Designing a minibinder against a Thiomicrospira PilT domain protein

The target is a PilT protein domain protein from Thiomicrospira, possibly just one domain of it.

Target sequence: MSGNDRYLLDTNALIYLFEHGLVLPKSILFYSSISKIELLAYPSLDKADESNIRSVLALMQEIRLSYDVVE

Starting minibinder sequence: SPFFSSRSFIRLLAELFVSFIENKDKDGARRVVETFREFLRKEENPSPEERRREEEILRRFESVFEEFKKDPNVTVSPEALLN

Co-folded model of the target and the binder:
């Protein structure tokens, strides 16, 4: 029962999470490769922000999008 | 930095830590503690008071993790870690 819910966080949810430390339901957290790219392309990130973002994303699960236009 | 206060980052780690404990995921919980340690090693110029607070919170994460290794039914709230 518990721990089976899955949440896919889009780019805006990730931004909000990182800005505010969002209270999360008990769940497995996913993000898409597109949302990772968009988040890391955010203007004015410094190296510490990028490192912190990558560290937290490594604690979650990435869904690699299979559409053929990601270059 | 527009994204992170140290407080917001540490709260996020607390939420993830509690989630891993509730899911009985020792590797996930361990990685949160390691991530917190690395954050403190890399943090630039915290005030001495903020540094002391952050180190106290890390000690709470570490203490809870040691208990979790002994007893997988341990419970903790993010508030108990942060306050």
């Amino acid at each position: 029962m518990s721990g089976n819910d899955r949440y896919l966080l889009d780019t805006n949810a990730l931004i909000y999470l990182f800005e505010h430390g969002l209270v999360l339901p008990k769940s497995i957290l996913f993000y898409s490769s597109i949302s990772k790219i968009e988040l890391l392309a955010y203007p004015s990130l410094d190296k510490a922000d990028e490192s912190n973002i990558r560290s937290v994303l490594a604690l979650m699960q990435e869904i690699r999008l299979s559409y053929d236009v990601v270059e | 930095s527009p994204f992170f206060s140290s407080r917001s980052f540490i709260r996020l780690l607390a939420e993830l830590f509690v989630s891993f404990i509730e899911n009985k995921d020792k590797d996930g919980a361990r990685r949160v503690v390691e991530t917190f340690r690395e954050f403190l090693r890399k943090e630039e110029n915290p005030s001495p008071e903020e540094r002391r607070r952050e180190e106290e919170i890390l000690r709470r994460f570490e203490s809870v993790f040691e208990e979790f290794k002994k007893d997988p039914n341990v419970t903790v709230s993010p508030e108990a870690l942060l306050n």

All structures here are predicted, and each reported effect reflects a model's assessment of the interface rather than a measurement.

Round 1. E22Q removes a negative charge from the binder's first helix, where the glutamate rests against target K26. The mutation is predicted to be neutral, so the starting design remains the baseline. The glutamine only grazes target P25 and K26, which suggests that having an acid beside this lysine is worth little.

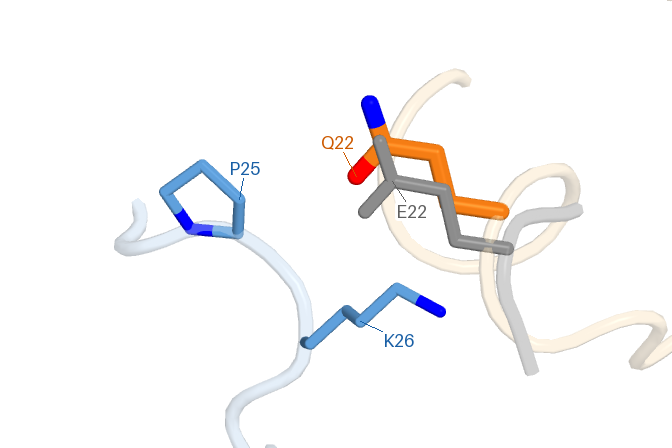
E22Q beside target P25 and K26, with the old side chain in gray, the new one in orange and target residues in blue. The close-ups each come from a single predicted structure, whose polar contacts are dashed; the description keeps to bonds found in a majority of the models.

Round 2. E15S shortens another glutamate on the first helix, this one lying against target V23. Computed binding goes up, and S15 joins the baseline. The serine keeps the V23 contact and hydrogen bonds to the backbone of target G21, while binder N23 gains a bond to the backbone of target S27. A short hydroxyl side chain probably suits this loop better than a long, charged one.

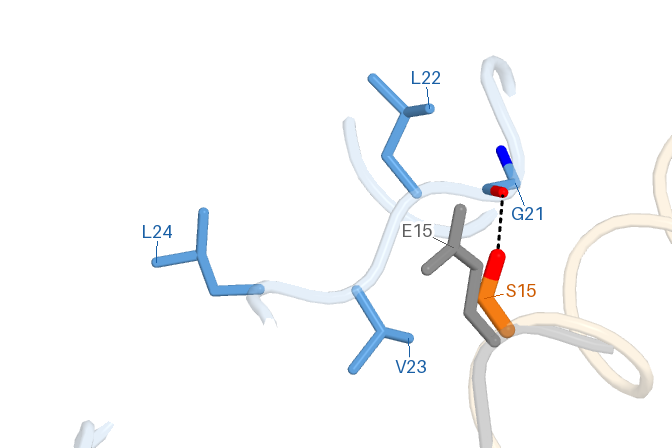
E15S with target G21, L22, V23 and L24.

Round 3. S19Y puts a large aromatic ring on the first helix, replacing a serine that hydrogen bonds to the backbone of target S27. The predicted effect is strongly negative, and the serine stays. Tyrosine packs against target S27, I28 and L29 and bonds to their backbone, but binder L12 loses target G21, L16 loses target L59, and the N23 bond disappears. The ring may gain its contacts by displacing the rest of the helix.

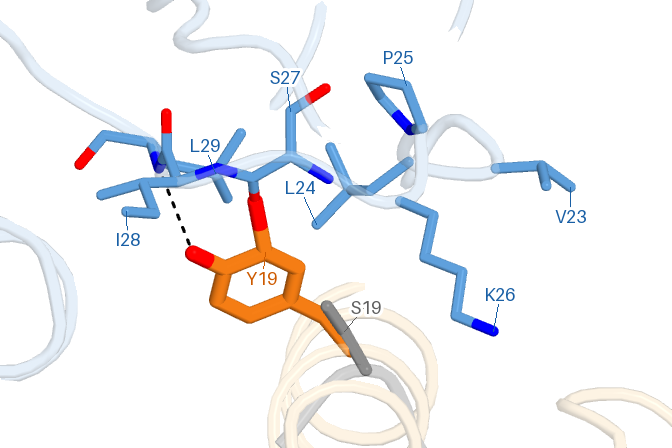
S19Y along the target stretch from V23 to L29.

Round 4. L12Q, E22A and K42A arrive together. On the first helix, L12 touches target L17, F18, G21 and V56, and E22 contacts target K26 and bonds to its backbone; on the second, K42 just brushes target S51. The trio comes out behind in the prediction and is dropped. Q12 bonds to the backbone of target L17 but loses F18, A22 touches K26 without the bond, and A42 has no lasting contact. Putting a polar group among hydrophobic residues could be the cost, though no single mutation can be blamed.

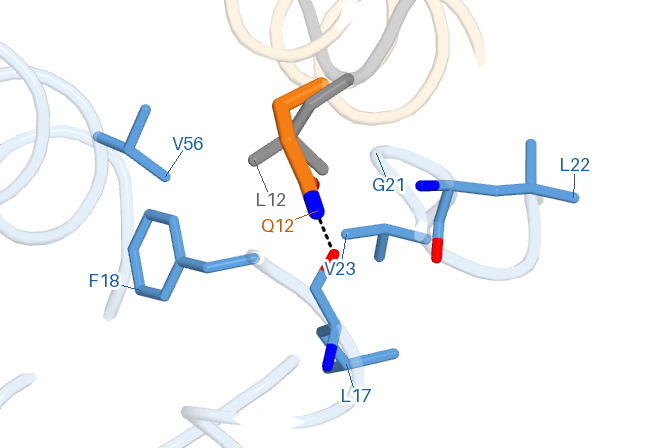
L12Q among target L17, F18, G21 and V56.

Round 5. This round combines F3P, S8N and N23L. F3, in the binder's opening loop, sits against target I15, F18, L39, Y42, L45 and I53. On the first helix, S8 skims target F18, E19 and G21, and N23 bonds to the backbone of target S27. The predicted effect is positive, and all three enter the baseline. N8 bonds to the backbone of target E19 and touches H20, L23 leans on target K26, and P3 hardly reaches target D49. The contacts do not readily explain a gain after giving up so much hydrophobic packing, and the credit cannot be divided.

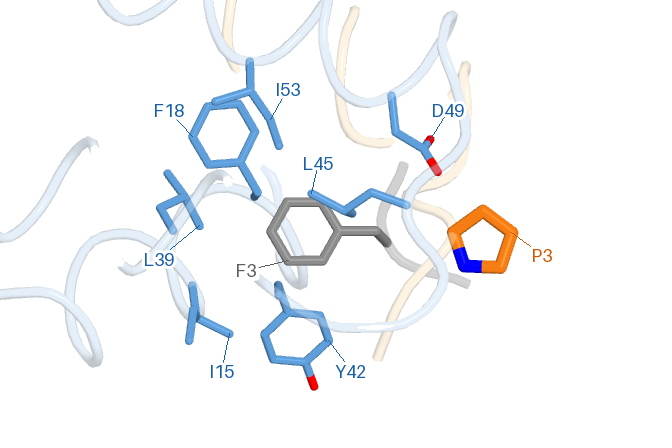
F3P near target I15, F18, L39, Y42, L45 and I53.

Round 6. L23I swaps the leucine against target K26 for its beta-branched isomer. The prediction hardly moves, so leucine is kept. Isoleucine holds on to K26 and adds target N4, while binder L16 loses target L59. The exact shape of the side chain here seems to matter little.

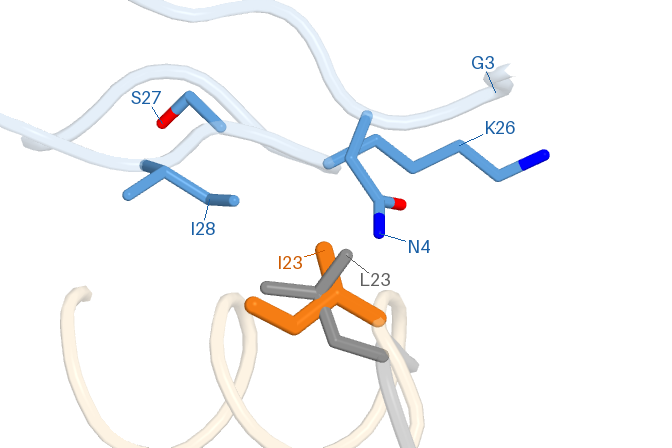
L23I with target N4, K26, S27 and I28.

Round 7. L16W enlarges a first-helix residue that contacts target V23 and L59. Computed binding drops sharply, and the baseline is unchanged. Tryptophan keeps both partners and also reaches target L29 and M60, so the contacts alone do not explain the loss. Its rigid double ring may be too bulky to sit comfortably there.

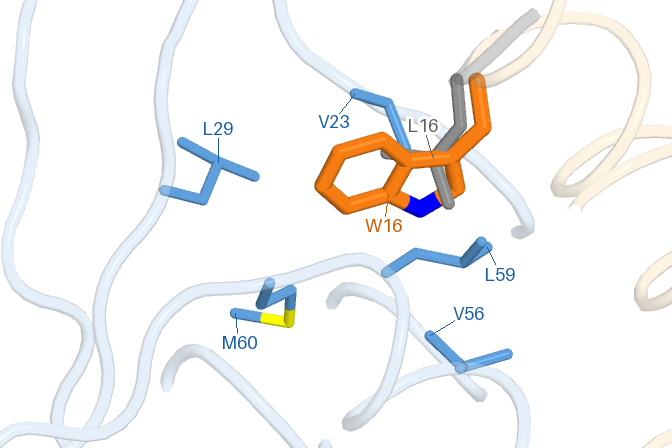
L16W among target V23, L29, L59 and M60.

Round 8. L12F brings an aromatic ring to the leucine site facing target F18, G21 and V56. It is predicted to be strongly deleterious and is not kept. Phenylalanine touches target L17, F18 and V56 and loses G21. The chemistry matches these hydrophobic neighbors, so crowding is the likelier problem.

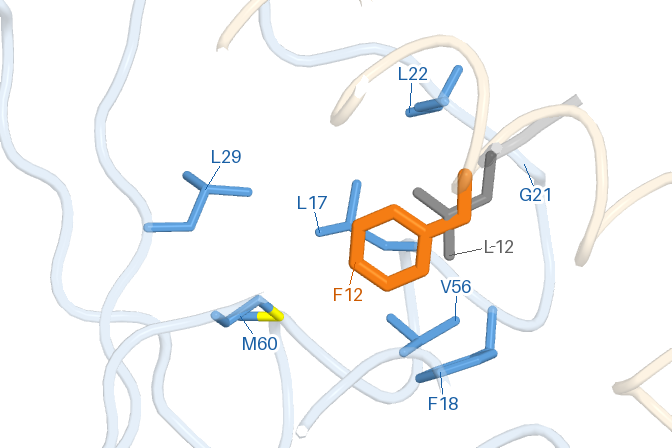
L12F with target L17, F18, G21 and V56.

Round 9. R11T replaces a first-helix arginine that lies against target G21. The design comes out about level in the prediction, and arginine stays. Threonine also touches G21. Elsewhere, binder E22 forms a salt bridge with target K26, while S19 loses its bond to target S27 and L12 loses target V56. These changes may offset one another, and the positive charge appears dispensable in this baseline.

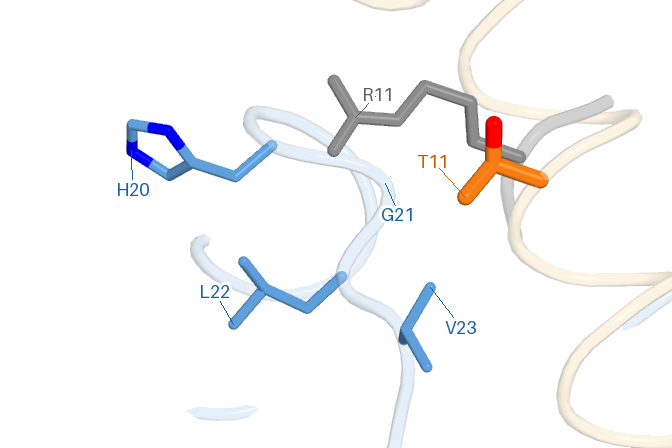
R11T beside target H20, G21, L22 and V23.

Round 10. V32Y alters the second helix, where the valine meets target L59. The predicted effect is large and negative, so the mutation is discarded. The model cannot place this binder on the target with confidence, leaving no new contacts to interpret. A tyrosine may simply not fit where the valine does.

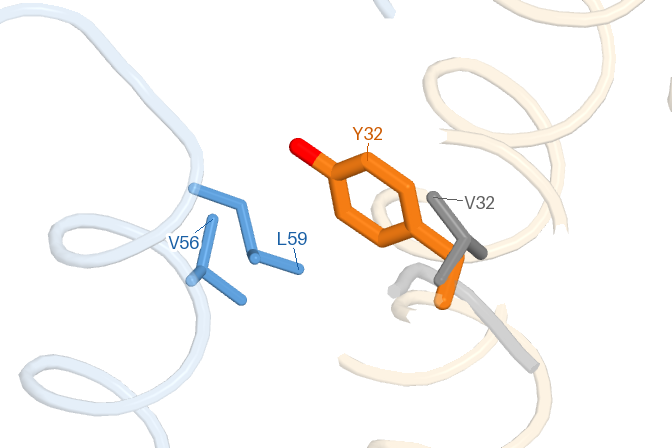
V32Y with target V56 and L59.

Round 11. V32I adds a single carbon to the same valine against target L59. Computed binding goes down, and valine is retained. Isoleucine still touches L59, and binder R31 now does too, but binder L16 loses it. Together with the tyrosine result, this suggests a snug site with little room for growth.

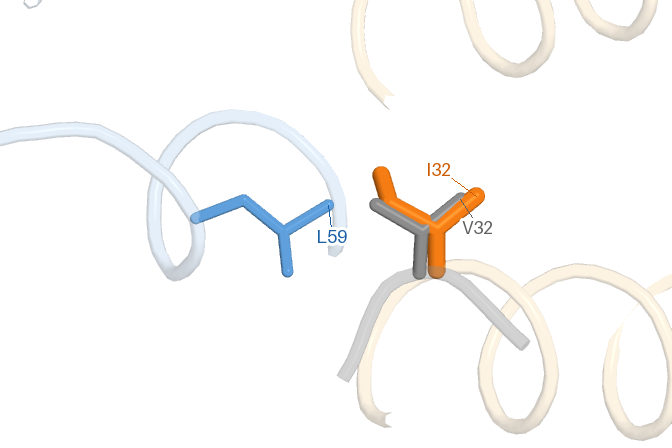
V32I against target L59.

Round 12. S19H revisits the serine bonded to the backbone of target S27. The design comes out far ahead in the prediction and becomes the baseline. Histidine packs against target L24 and L29 and hydrogen bonds to the backbone of both P25 and S27. Farther away, binder S1 bonds to target S44 and D49 and binder F4 reaches target L39, although N8 loses its bond to target E19. The compact ring, whose nitrogens can donate and accept hydrogen bonds, seems to fit this loop in a way tyrosine does not.

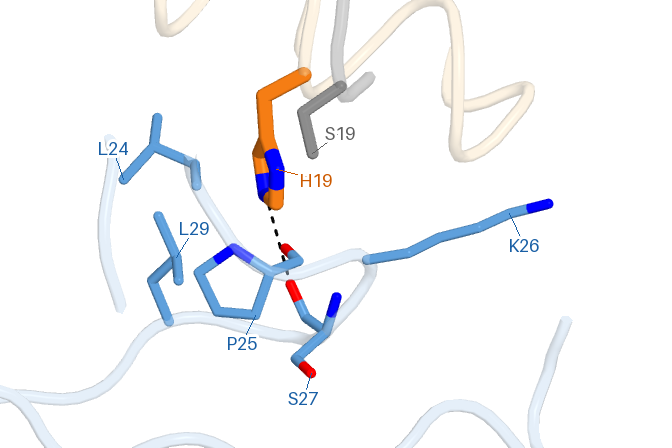
S19H with target L24, P25, S27 and L29.

Round 13. R11Y changes the arginine, which in this baseline bonds to the backbone of target E19 and touches H20. Computed binding falls steeply, and R11 remains. Tyrosine finds no stable partner, and binder S1 loses its bonds to target S44 and D49. Since threonine was tolerated earlier, the trouble may be the bulky ring, or the arginine may matter more in the current pose.

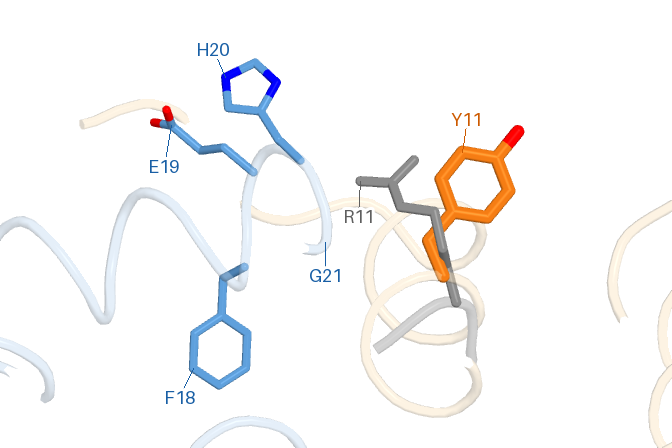
R11Y near target F18, E19, H20 and G21.

Round 14. F4E puts an acid in the opening loop. The phenylalanine here nestles among target F18, L39, Y42, L45, D49 and I53, and its backbone bonds to target N52. The mutation is predicted to be highly deleterious and is set aside. Glutamate makes no consistent contact, and the bonds from binder S1 vanish too. A negative charge is a poor match for a largely hydrophobic pocket bordered by an aspartate, and the loop probably loses its anchor.

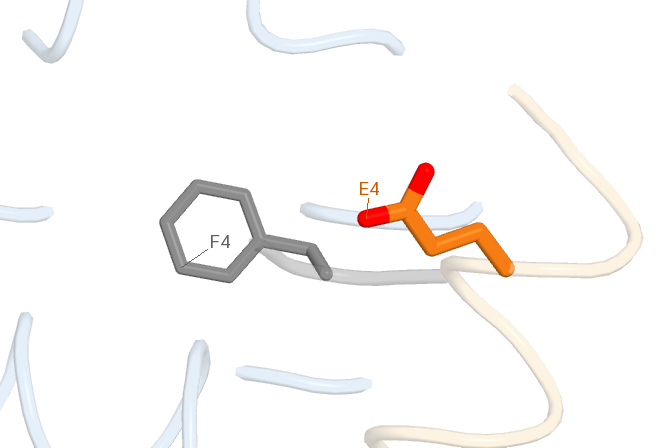
F4E with the old binder laid onto the new pose, where no target residue is close enough to be drawn.

Round 15. H19Y replaces the histidine that touches target L24 and L29 and bonds to the backbone of P25 and S27. The design falls far behind in the prediction, so histidine stays. Tyrosine packs against all of these residues, but its backbone bonds go to S27 and L29, leaving out P25. Having now lost to both serine and histidine, it is probably too long for the site.

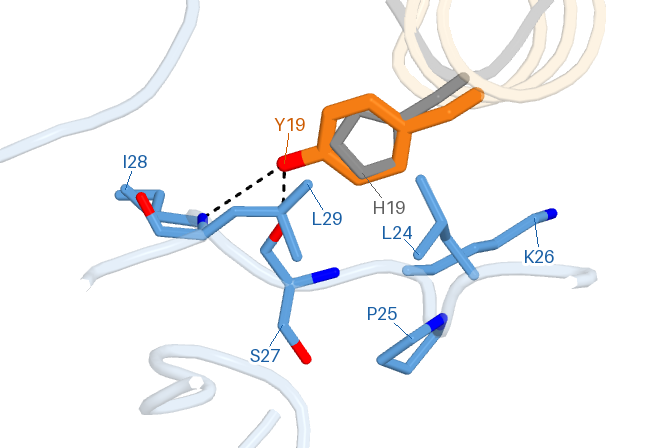
H19Y along the target stretch from L24 to L29.

Round 16. F4Y, L12M and L23Y are made together. F4 occupies the pocket around target F18, L39, Y42 and L45, L12 touches target L17, F18 and V56, and L23 rests on target K26. The predicted effect is strongly negative, and none is carried forward. Y4 loses L39, Y42 and the backbone bond to target N52, M12 keeps the leucine's partners, and Y23 spreads onto target S27 and I28. The added hydroxyl at position 4 may disturb the pocket, but this round cannot isolate it.

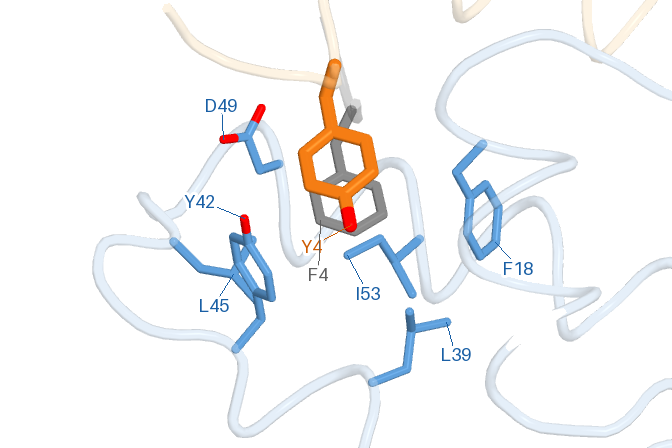
F4Y among target F18, L39, Y42, L45, D49 and I53.

Round 17. L12A trims the leucine facing target L17, F18 and V56 to a methyl group. The mutation is predicted to be beneficial and joins the baseline. Alanine keeps L17 and F18 and gives up V56, while binder F9 gains target F18 and binder R11 settles against target E19 and G21. A small residue likely lets its neighbors close in, which also fits the poor showing of phenylalanine here.

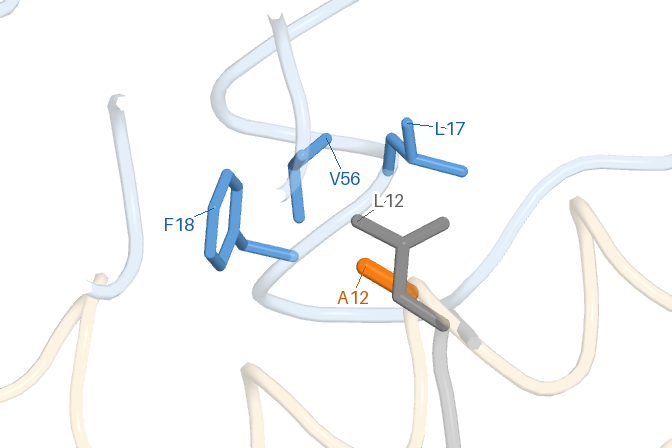
L12A with target L17, F18 and V56.

Round 18. F9L, A12V and V32M change both helices. F9 contacts target F18, N52, S55 and V56, A12 contacts target L17 and F18, and V32 contacts target L59. Computed binding goes down by a wide margin, and the baseline stands. L9 keeps only N52, V12 picks up V56, and M32 still touches L59. Lost aromatic packing at position 9 and extra bulk at 12 and 32 are all plausible causes that cannot be separated here.

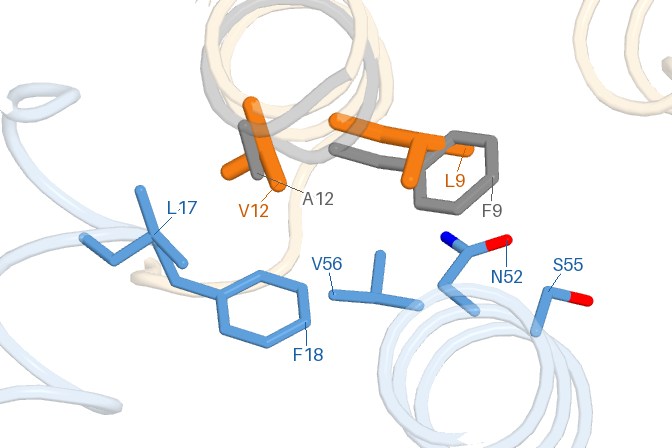
F9L and A12V with target L17, F18, N52, S55 and V56.

The best design is the one from round 17, carrying F3P, S8N, L12A, E15S, S19H and N23L. It comes out far ahead of the start in the prediction, and its interface is modelled with confidence.

Final sequence: SPPFSSRNFIRALASLFVHFIELKDKDGARRVVETFREFLRKEENPSPEERRREEEILRRFESVFEEFKKDPNVTVSPEALLN

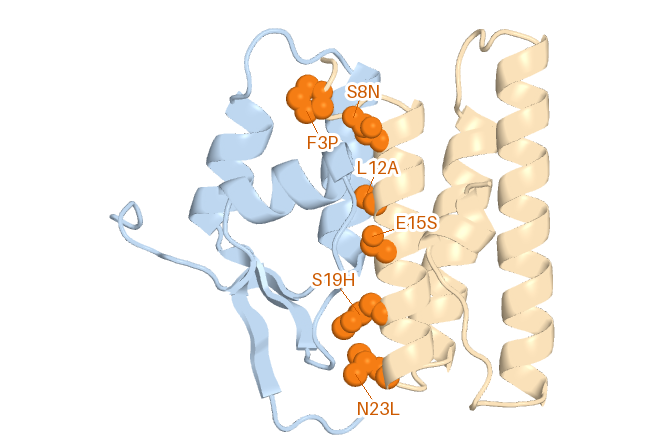
The whole final complex, with the target in pale blue, the binder in pale orange and side chains that differ from the start as orange spheres.

For this target, the predictions favor a hydrophobic anchor in the binder's opening loop: F4, in the pocket formed by target F18, L39, Y42, L45 and I53. Binder F9 covers the neighboring surface from target F18 to V56, though it was never mutated alone. Binder L16, F20 and V32 gather around target L59, with leucine preferred to tryptophan at 16 and valine preferred to larger residues at 32.

Along the target's loop from G21 to S27, the predictions favor compact polar side chains that bond to the backbone. Serine does this at binder position 15, and histidine at 19 gives the largest predicted gain. Position 12 does best with a small alanine against target L17 and F18, whereas position 22 tolerates glutamine and position 23 takes leucine or isoleucine.

The things to avoid are an acid at binder position 4, tyrosine at 11, 19 or 32, and large rings at 12 or 16. In these models, a side chain that touches more of the target often fares worse than a smaller one that leaves its neighbors room to fit.